# Tuning a minibinder against a DUF3892 protein

The target is a DUF3892 domain-containing protein from Bacillaceae, and the starting design is a helical minibinder of 87 residues. Every structure and outcome here reflects a computed view of the interface, not a lab measurement.

Target: MDKDEIISVHRNHSGDIISFRTSQGRFISYRKALLEAQNEQISGVNLIESDEGQPLFNHEEFDELPSFY

Starting design: SNIKKEILATINELEAELKAEGKYSRSKRRMKRAVEKAVKAESSSLMQQATEALLKQAKKEKSVRIKKIFDRAFEKMLELLDILDAQ

Backbone model:
Amino acid sequence: MDKDEIISVHRNHSGDIISFRTSQGRFISYRKALLEAQNEQISGVNLIESDEGQPLFNHEEFDELPSFY
Amino acid sequence: SNIKKEILATINELEAELKAEGKYSRSKRRMKRAVEKAVKAESSSLMQQATEALLKQAKKEKSVRIKKIFDRAFEKMLELLDILDAQ
């Protein structure tokens, strides 16, 4: 319940997600969010594996989130 | 580090451009001071507060040119946050 969650996103002009805001009020980069998800420090996200075995978000999970900037 | 200098240079550029258009207000000055304080202290908590202050001012800006300067400042501030969190 008190675990941090991604609640909003910032996208560049191409639509790529580059950063997030969390429910605890933090602004974190995409890279930082991946690390925290791998360490189970943020909830409500699913990691998937690329063809090369690298962790990624399923970006469709963020389609309904508002932009914070 | 170079990123601290880059943030300060970008915020100075932002101040100059806002002054040139007569848009540099007390709230903008408070935002700049928050950024300077956070960068000097190298504090993740102060950097998060300064980032919020920056974005509040950026949302008010209608000029595409000035908004791009805000965008650059935000991106550099995120970079510093990554560095501070890695320590």
């Amino acid at each position: 319940m008190d675990k941090d969650e991604i609640i909003s996103v910032h996208r560049n002009h191409s639509g790529d997600i580059i950063s997030f805001r969390t429910s605890q009020g933090r602004f974190i980069s995409y890279r930082k969010a991946l690390l925290e998800a791998q360490n189970e420090q943020i909830s409500g996200v699913n990691l998937i594996e690329s063809d090369e075995g690298q962790p990624l978000f399923n970006h469709e999970e963020f389609d309904e989130l508002p932009s914070f900037y | 580090s170079n990123i601290k200098k880059e943030i300060l240079a970008t915020i100075n550029e932002l101040e100059a451009e806002l002054k040139a258009e007569g848009k540099y207000s007390r709230s903008k000055r408070r935002m700049k001071r928050a950024v300077e304080k956070a960068v000097k202290a190298e504090s993740s908590s102060l950097m998060q507060q300064a980032t919020e202050a920056l974005l509040k001012q950026a949302k008010k800006e209608k000029s595409v040119r000035i908004k791009k300067i805000f965008d650059r400042a935000f991106e550099k501030m995120l970079e510093l946050l990554d560095i501070l969190d890695a320590q």

The binder meets the target with helices 3 and 4. On helix 3, Gln48, Thr51, Glu52 and Leu55 gather around target Phe27, a strand residue, and Glu52 forms a salt bridge with target Arg21. Leu55, Ala58 and Lys59 meet the target loop carrying Phe68 and Tyr69.

On helix 4, Lys67 and Asp71 touch target Tyr69, while Phe74 rests against target His10 and Phe68. Farther along, Leu78 lies on target Phe27, Asp82 hydrogen-bonds to target Ser29, and Asp85 touches target Lys32.

1. Glu52Lys + Ala58Leu sharply reduces predicted target engagement relative to the starting design, which remains the running best. The variant has no reliable pose. Lysine puts a positive charge where Glu52 paired with target Arg21, and leucine adds bulk beside target Tyr69, so repulsion, crowding or both could be responsible.

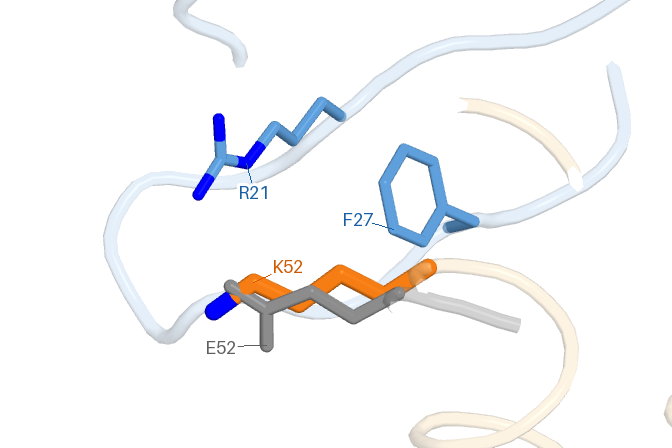
Glu52Lys beside target Arg21 and Phe27, with the old side chain gray, the new one orange and target residues blue. Each close-up shows one of several predicted models, with close polar atoms joined by dashes; some don't hold up in repeat predictions, and the text doesn't count them.

2. Ala58Gly + Lys67Asn likely makes a far poorer binder than the running best, according to the prediction. Both original side chains lean on target Tyr69, and the variant cannot be placed with confidence. The shorter replacements may strip support from that ring, and both are generally less comfortable in helices.

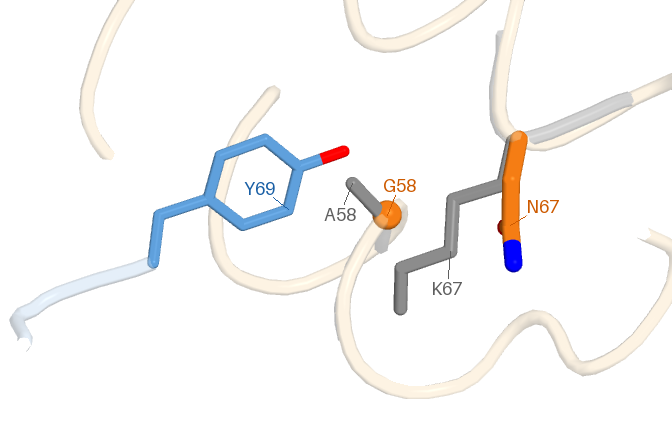
Ala58Gly + Lys67Asn near target Tyr69, laid onto the earlier design's pose.

3. For Lys5Asn + Lys28Ala, the computed result is a gain in binding over the running best, and both mutations carry forward. These positions, on helices 1 and 2, make no lasting contact with the target before or after, so the contacts do not explain the gain.

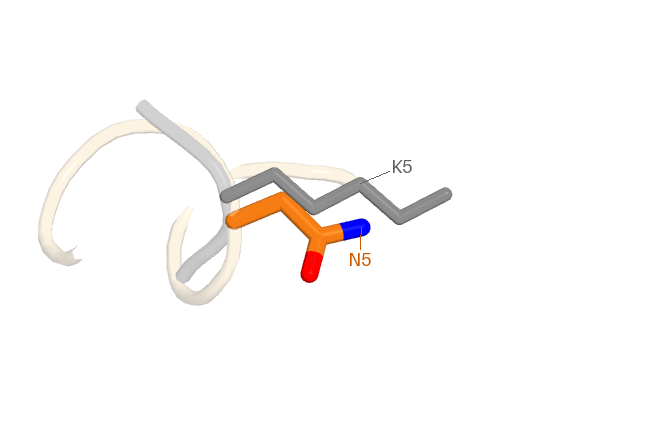
Lys5Asn, with no target residue close enough to draw.

4. Introduced into the running best, Lys67Trp produces a large loss in predicted binding. Lysine lay against target Tyr69, and with tryptophan no convincing complex emerges. An aromatic partner for tyrosine is plausible chemistry, but this large, rigid ring may not fit where a flexible chain did.

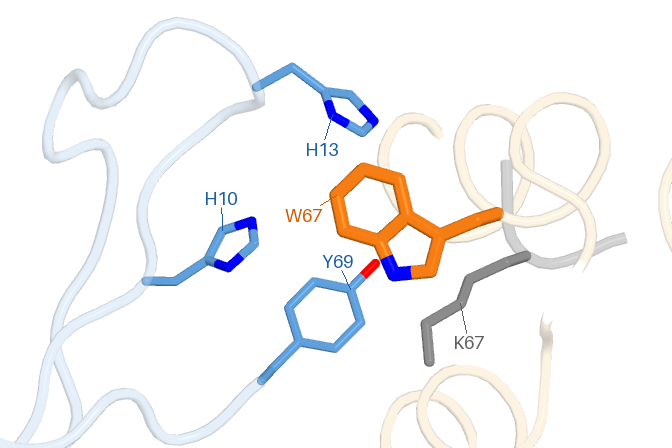
Lys67Trp with target His10, His13 and Tyr69.

5. The Ala58Asp + Phe74Ile variant is predicted to bind much less tightly than the running best. Its placement is uncertain, leaving only the old contacts as clues. Aspartate brings charge to a small nonpolar contact with target Tyr69, while isoleucine removes the ring that met target His10 and Phe68. Either could be costly.

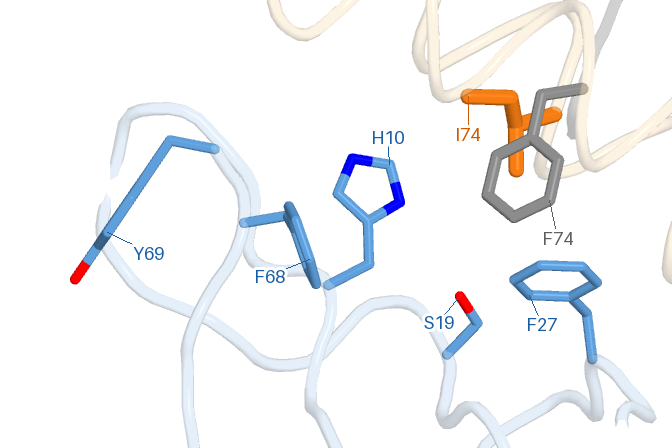
Phe74Ile among target His10, Ser19, Phe27, Phe68 and Tyr69.

6. With Leu55Glu + Asp85Glu, modelled engagement falls far below the running best. Glu55 gains a salt bridge to target Arg21, and Glu85 gains one to target Lys32. However, positions 55 and 67 let go of target Tyr69, and Lys59 loses its hydrogen bond to the target's Phe68 backbone. The new charge pairs apparently cannot make up for a looser hold on that loop.

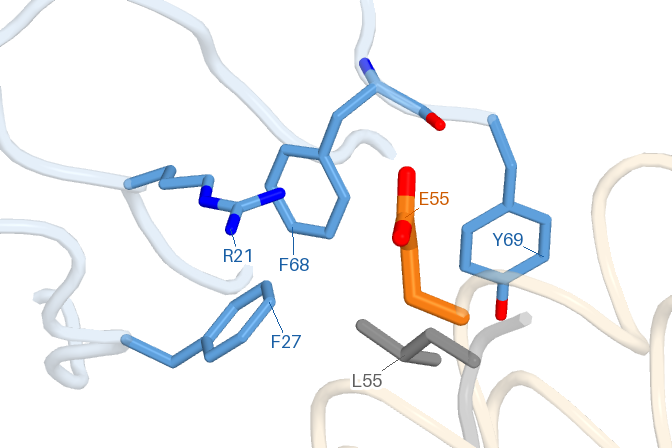
Leu55Glu with target Arg21, Phe27, Phe68 and Tyr69.

7. Leu55Phe + Lys67Met is expected to give a far poorer binder than the running best. Phe55 still touches target Phe27 and Phe68 but leaves Tyr69, and Met67 meets target His13 instead of Tyr69. Ala58's contact with that tyrosine also goes, as do the hydrogen bonds from Lys59 and Asp71 to the target loop. Again, the loop seems to be the weak point.

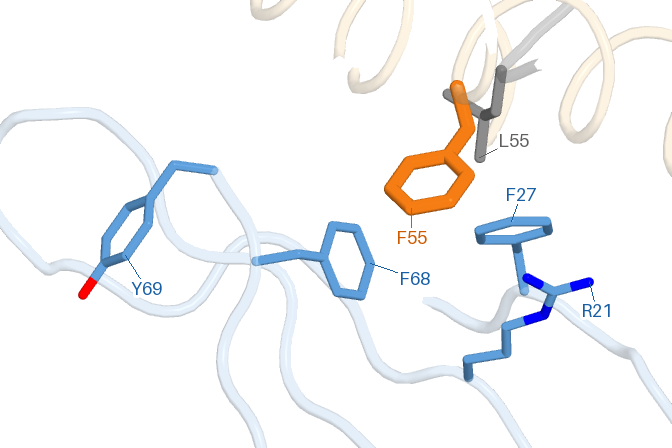
Leu55Phe with target Arg21, Phe27, Phe68 and Tyr69.

8. For Gln48Trp + Lys67Tyr, the prediction is a large loss relative to the running best, with no dependable pose. Gln48 touched target Arg26 and hydrogen-bonded to the backbone of target Phe27, while Lys67 met target Tyr69. A bulky ring could disrupt either site.

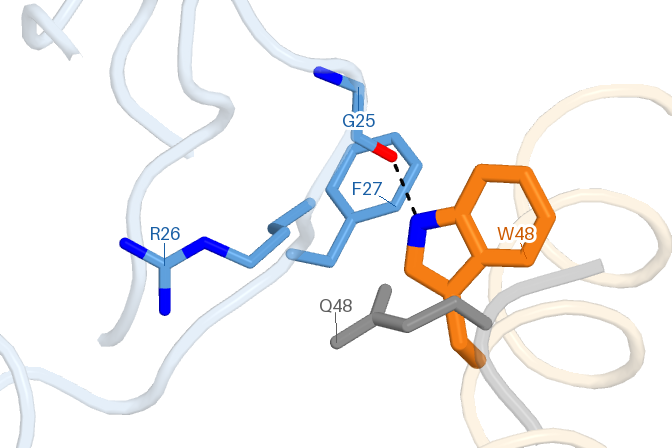
Gln48Trp beside target Gly25, Arg26 and Phe27.

9. Placed in the running best, Thr51Arg causes a steep drop in computed binding. Threonine sat against target Phe27, and the arginine variant finds no clear way to dock. A long, charged side chain probably fits poorly against this closely surrounded ring.

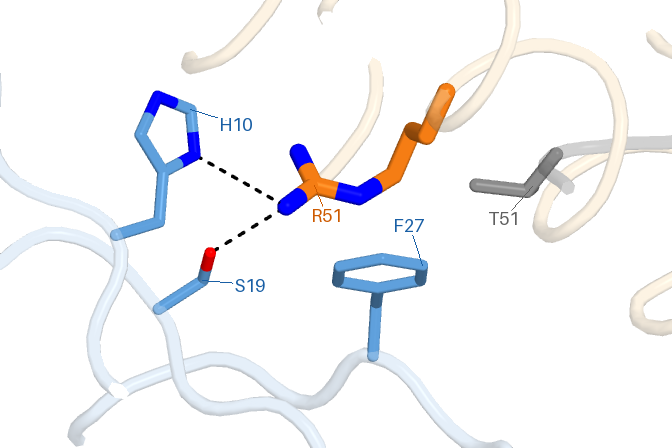
Thr51Arg with target His10, Ser19 and Phe27.

10. The Leu55Val variant is predicted to bind more tightly than the running best, and takes its place. Valine keeps the contacts with target Phe27, Phe68 and Tyr69, while binder Phe74 now also reaches target Ser19 and Tyr69. Lys59's hydrogen bond to the target backbone and Lys67's contact with target Tyr69 disappear, so neither is indispensable. The smaller hydrophobic side chain may let the surfaces settle together differently.

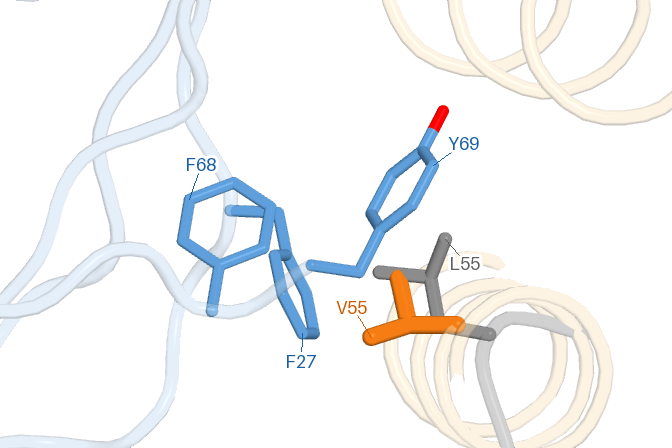
Leu55Val with target Phe27, Phe68 and Tyr69.

11. Phe74Met + Asp85Asn greatly reduces predicted engagement relative to the running best. Methionine retains target Phe27 and Phe68 but gives up His10, Ser19 and Tyr69, and Asn85 no longer holds target Lys32. New contacts elsewhere with target His10 and His13 do not compensate. The missing ring, the missing negative charge or both may matter.

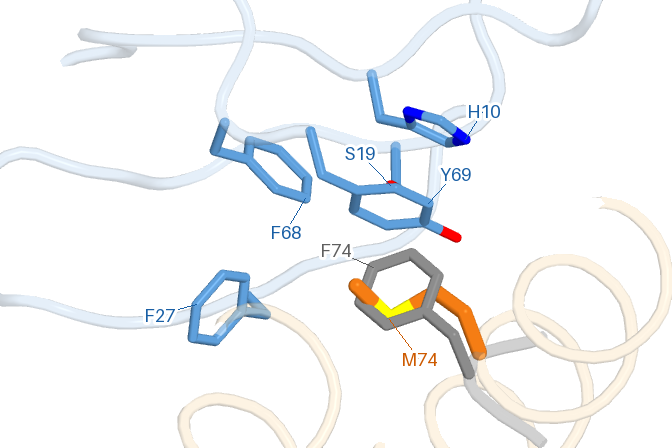
Phe74Met among target His10, Ser19, Phe27, Phe68 and Tyr69.

12. Phe70Ala + Asp85Ser is modelled as a much poorer binder than the running best. Position 70, on helix 4, only grazes target Tyr69 either way, and Ser85 just brushes target Lys32, where aspartate made fuller contact. Lost charge attraction could contribute, or Phe70 might support the binder's own fold, but the contacts explain little of so large a drop.

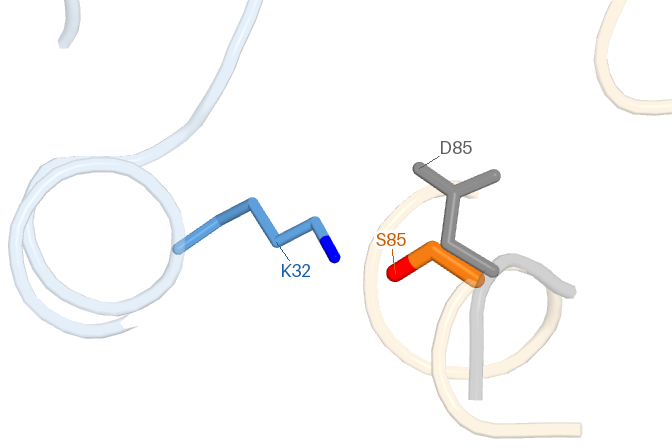
Asp85Ser beside target Lys32.

13. For Gln48Leu + Asp85Ser, computed binding shows a large loss against the running best. Leu48 lies on target Phe27, but the hydrogen bond to that backbone and the contact with target Arg26 are gone. Ser85 hydrogen-bonds to target Lys32 this time, while Leu78 loses target Ile28. Since Asp85Ser also appeared in the previous loss, leucine cannot be singled out.

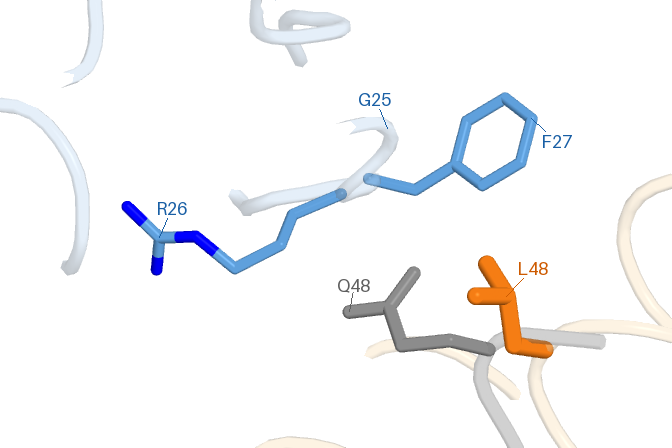
Gln48Leu beside target Gly25, Arg26 and Phe27.

14. Added to the running best, Val55Ile + Asp82Trp produces a large predicted loss in binding and leaves the pose unresolved. Isoleucine adds a little bulk against target Phe27, Phe68 and Tyr69, and tryptophan replaces the small hydrogen-bonding partner of target Ser29. The second change is chemically more drastic, but their effects cannot be separated.

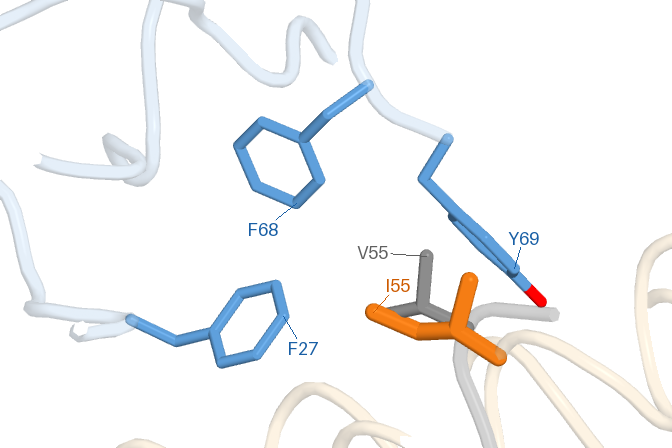
Val55Ile with target Phe27, Phe68 and Tyr69.

15. The Gln48Asn variant is expected to bind less tightly than the running best. Asparagine keeps both the contact with target Arg26 and the hydrogen bond to the target's Phe27 backbone. Yet Val55, Lys59 and Phe74 lose touch with target Phe27, Tyr69 and Ser19, respectively. Making the same bond with a side chain one carbon shorter may pull the binder out of position.

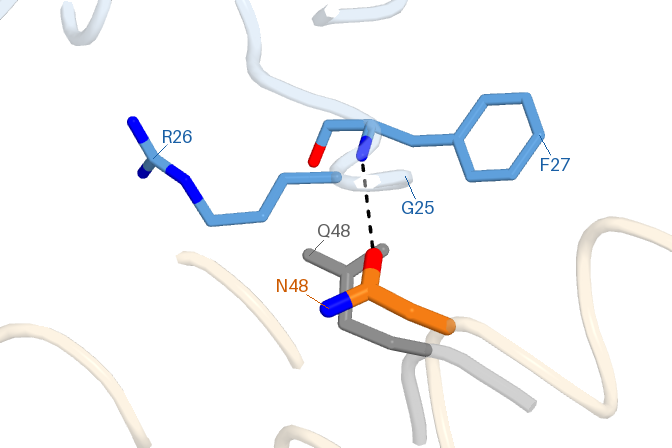
Gln48Asn beside target Gly25, Arg26 and Phe27.

16. Lys68Gln leaves predicted engagement comparable to the running best, and is not kept. This helix 4 lysine has no persistent target contact, and glutamine only skims target His13. The position seems peripheral enough to tolerate the loss of its charge.

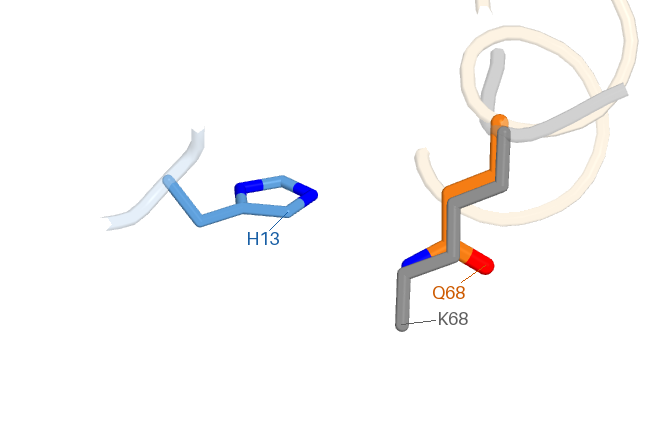
Lys68Gln near target His13.

17. Glu52Ala + Val55Trp is predicted to make a far poorer binder than the running best. Alanine gives up the salt bridge to target Arg21 and hardly reaches target Phe27. Trp55 touches target Phe27 and Phe68, but target Tyr69 loses its packing with positions 55, 58 and 59 and its hydrogen bond with Asp71. This echoes round 7 and suggests that a large ring at 55 displaces the tyrosine, though neither round tests that alone.

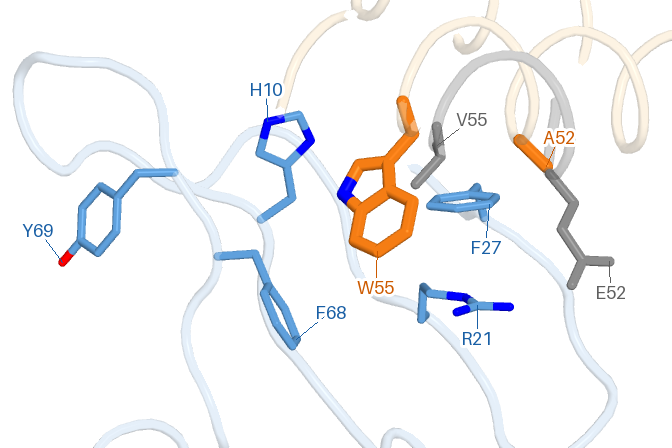
Glu52Ala + Val55Trp with target His10, Arg21, Phe27, Phe68 and Tyr69.

18. For Lys59Gln + Phe74His, the computed result is a gain over the running best, and both mutations are kept. Gln59 stays against target Tyr69 and restores the hydrogen bond to the target's Phe68 backbone. His74 gives up target His10 and Phe27 but keeps Ser19, Phe68 and Tyr69, adding a hydrogen bond to the serine. Asp71 also gains one to target His10. Better polar pairing may explain the gain, though neither mutation can be credited alone.

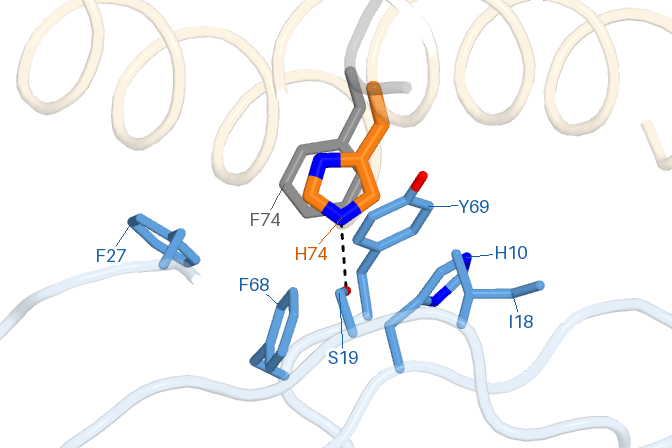
Phe74His among target His10, Ile18, Ser19, Phe27, Phe68 and Tyr69.

The best design overall comes from round 18 and carries Lys5Asn + Lys28Ala + Leu55Val + Lys59Gln + Phe74His. It is predicted to bind far better than the starting design, and its interface is modelled with confidence.

Final design: SNIKNEILATINELEAELKAEGKYSRSARRMKRAVEKAVKAESSSLMQQATEALVKQAQKEKSVRIKKIFDRAHEKMLELLDILDAQ

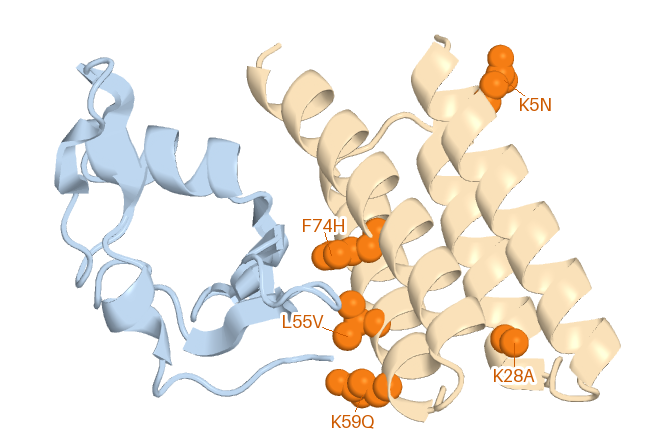
The final complex, with the target pale blue, the binder pale orange and side chains that differ from the start as orange spheres.

So what does this target want from a binder? The predictions favor a close fit around its aromatic trio of Phe27, Phe68 and Tyr69. Binder helix 3 supplies that with compact side chains: threonine at 51, valine at 55 and alanine at 58. The clearest evidence comes from single mutations, where valine beats leucine at 55 and threonine far outdoes arginine at 51. On helix 4, the favored designs have a ring at 74 and a hydrophobic Leu78 lying across target Phe27, Ile28 and Ser29.

Around that core, the predictions favor polar side chains with suitable reach. Gln48 bonds to the target's Phe27 backbone, and even asparagine is a poorer substitute. Gln59 and His74, favored as a pair, bond to the target's Phe68 backbone and Ser19. The best design also keeps four acidic contacts, none tested alone: Glu52 with target Arg21, Asp71 with target His10 and Tyr69, Asp82 with target Ser29, and Asp85 with target Lys32.

The predictions argue against arginine at binder position 51 and tryptophan at 67. Less directly, through paired mutations, they discourage charge or added bulk at 55 and 58. They also suggest that a new salt bridge is a poor trade when it comes with less packing around the target's Tyr69.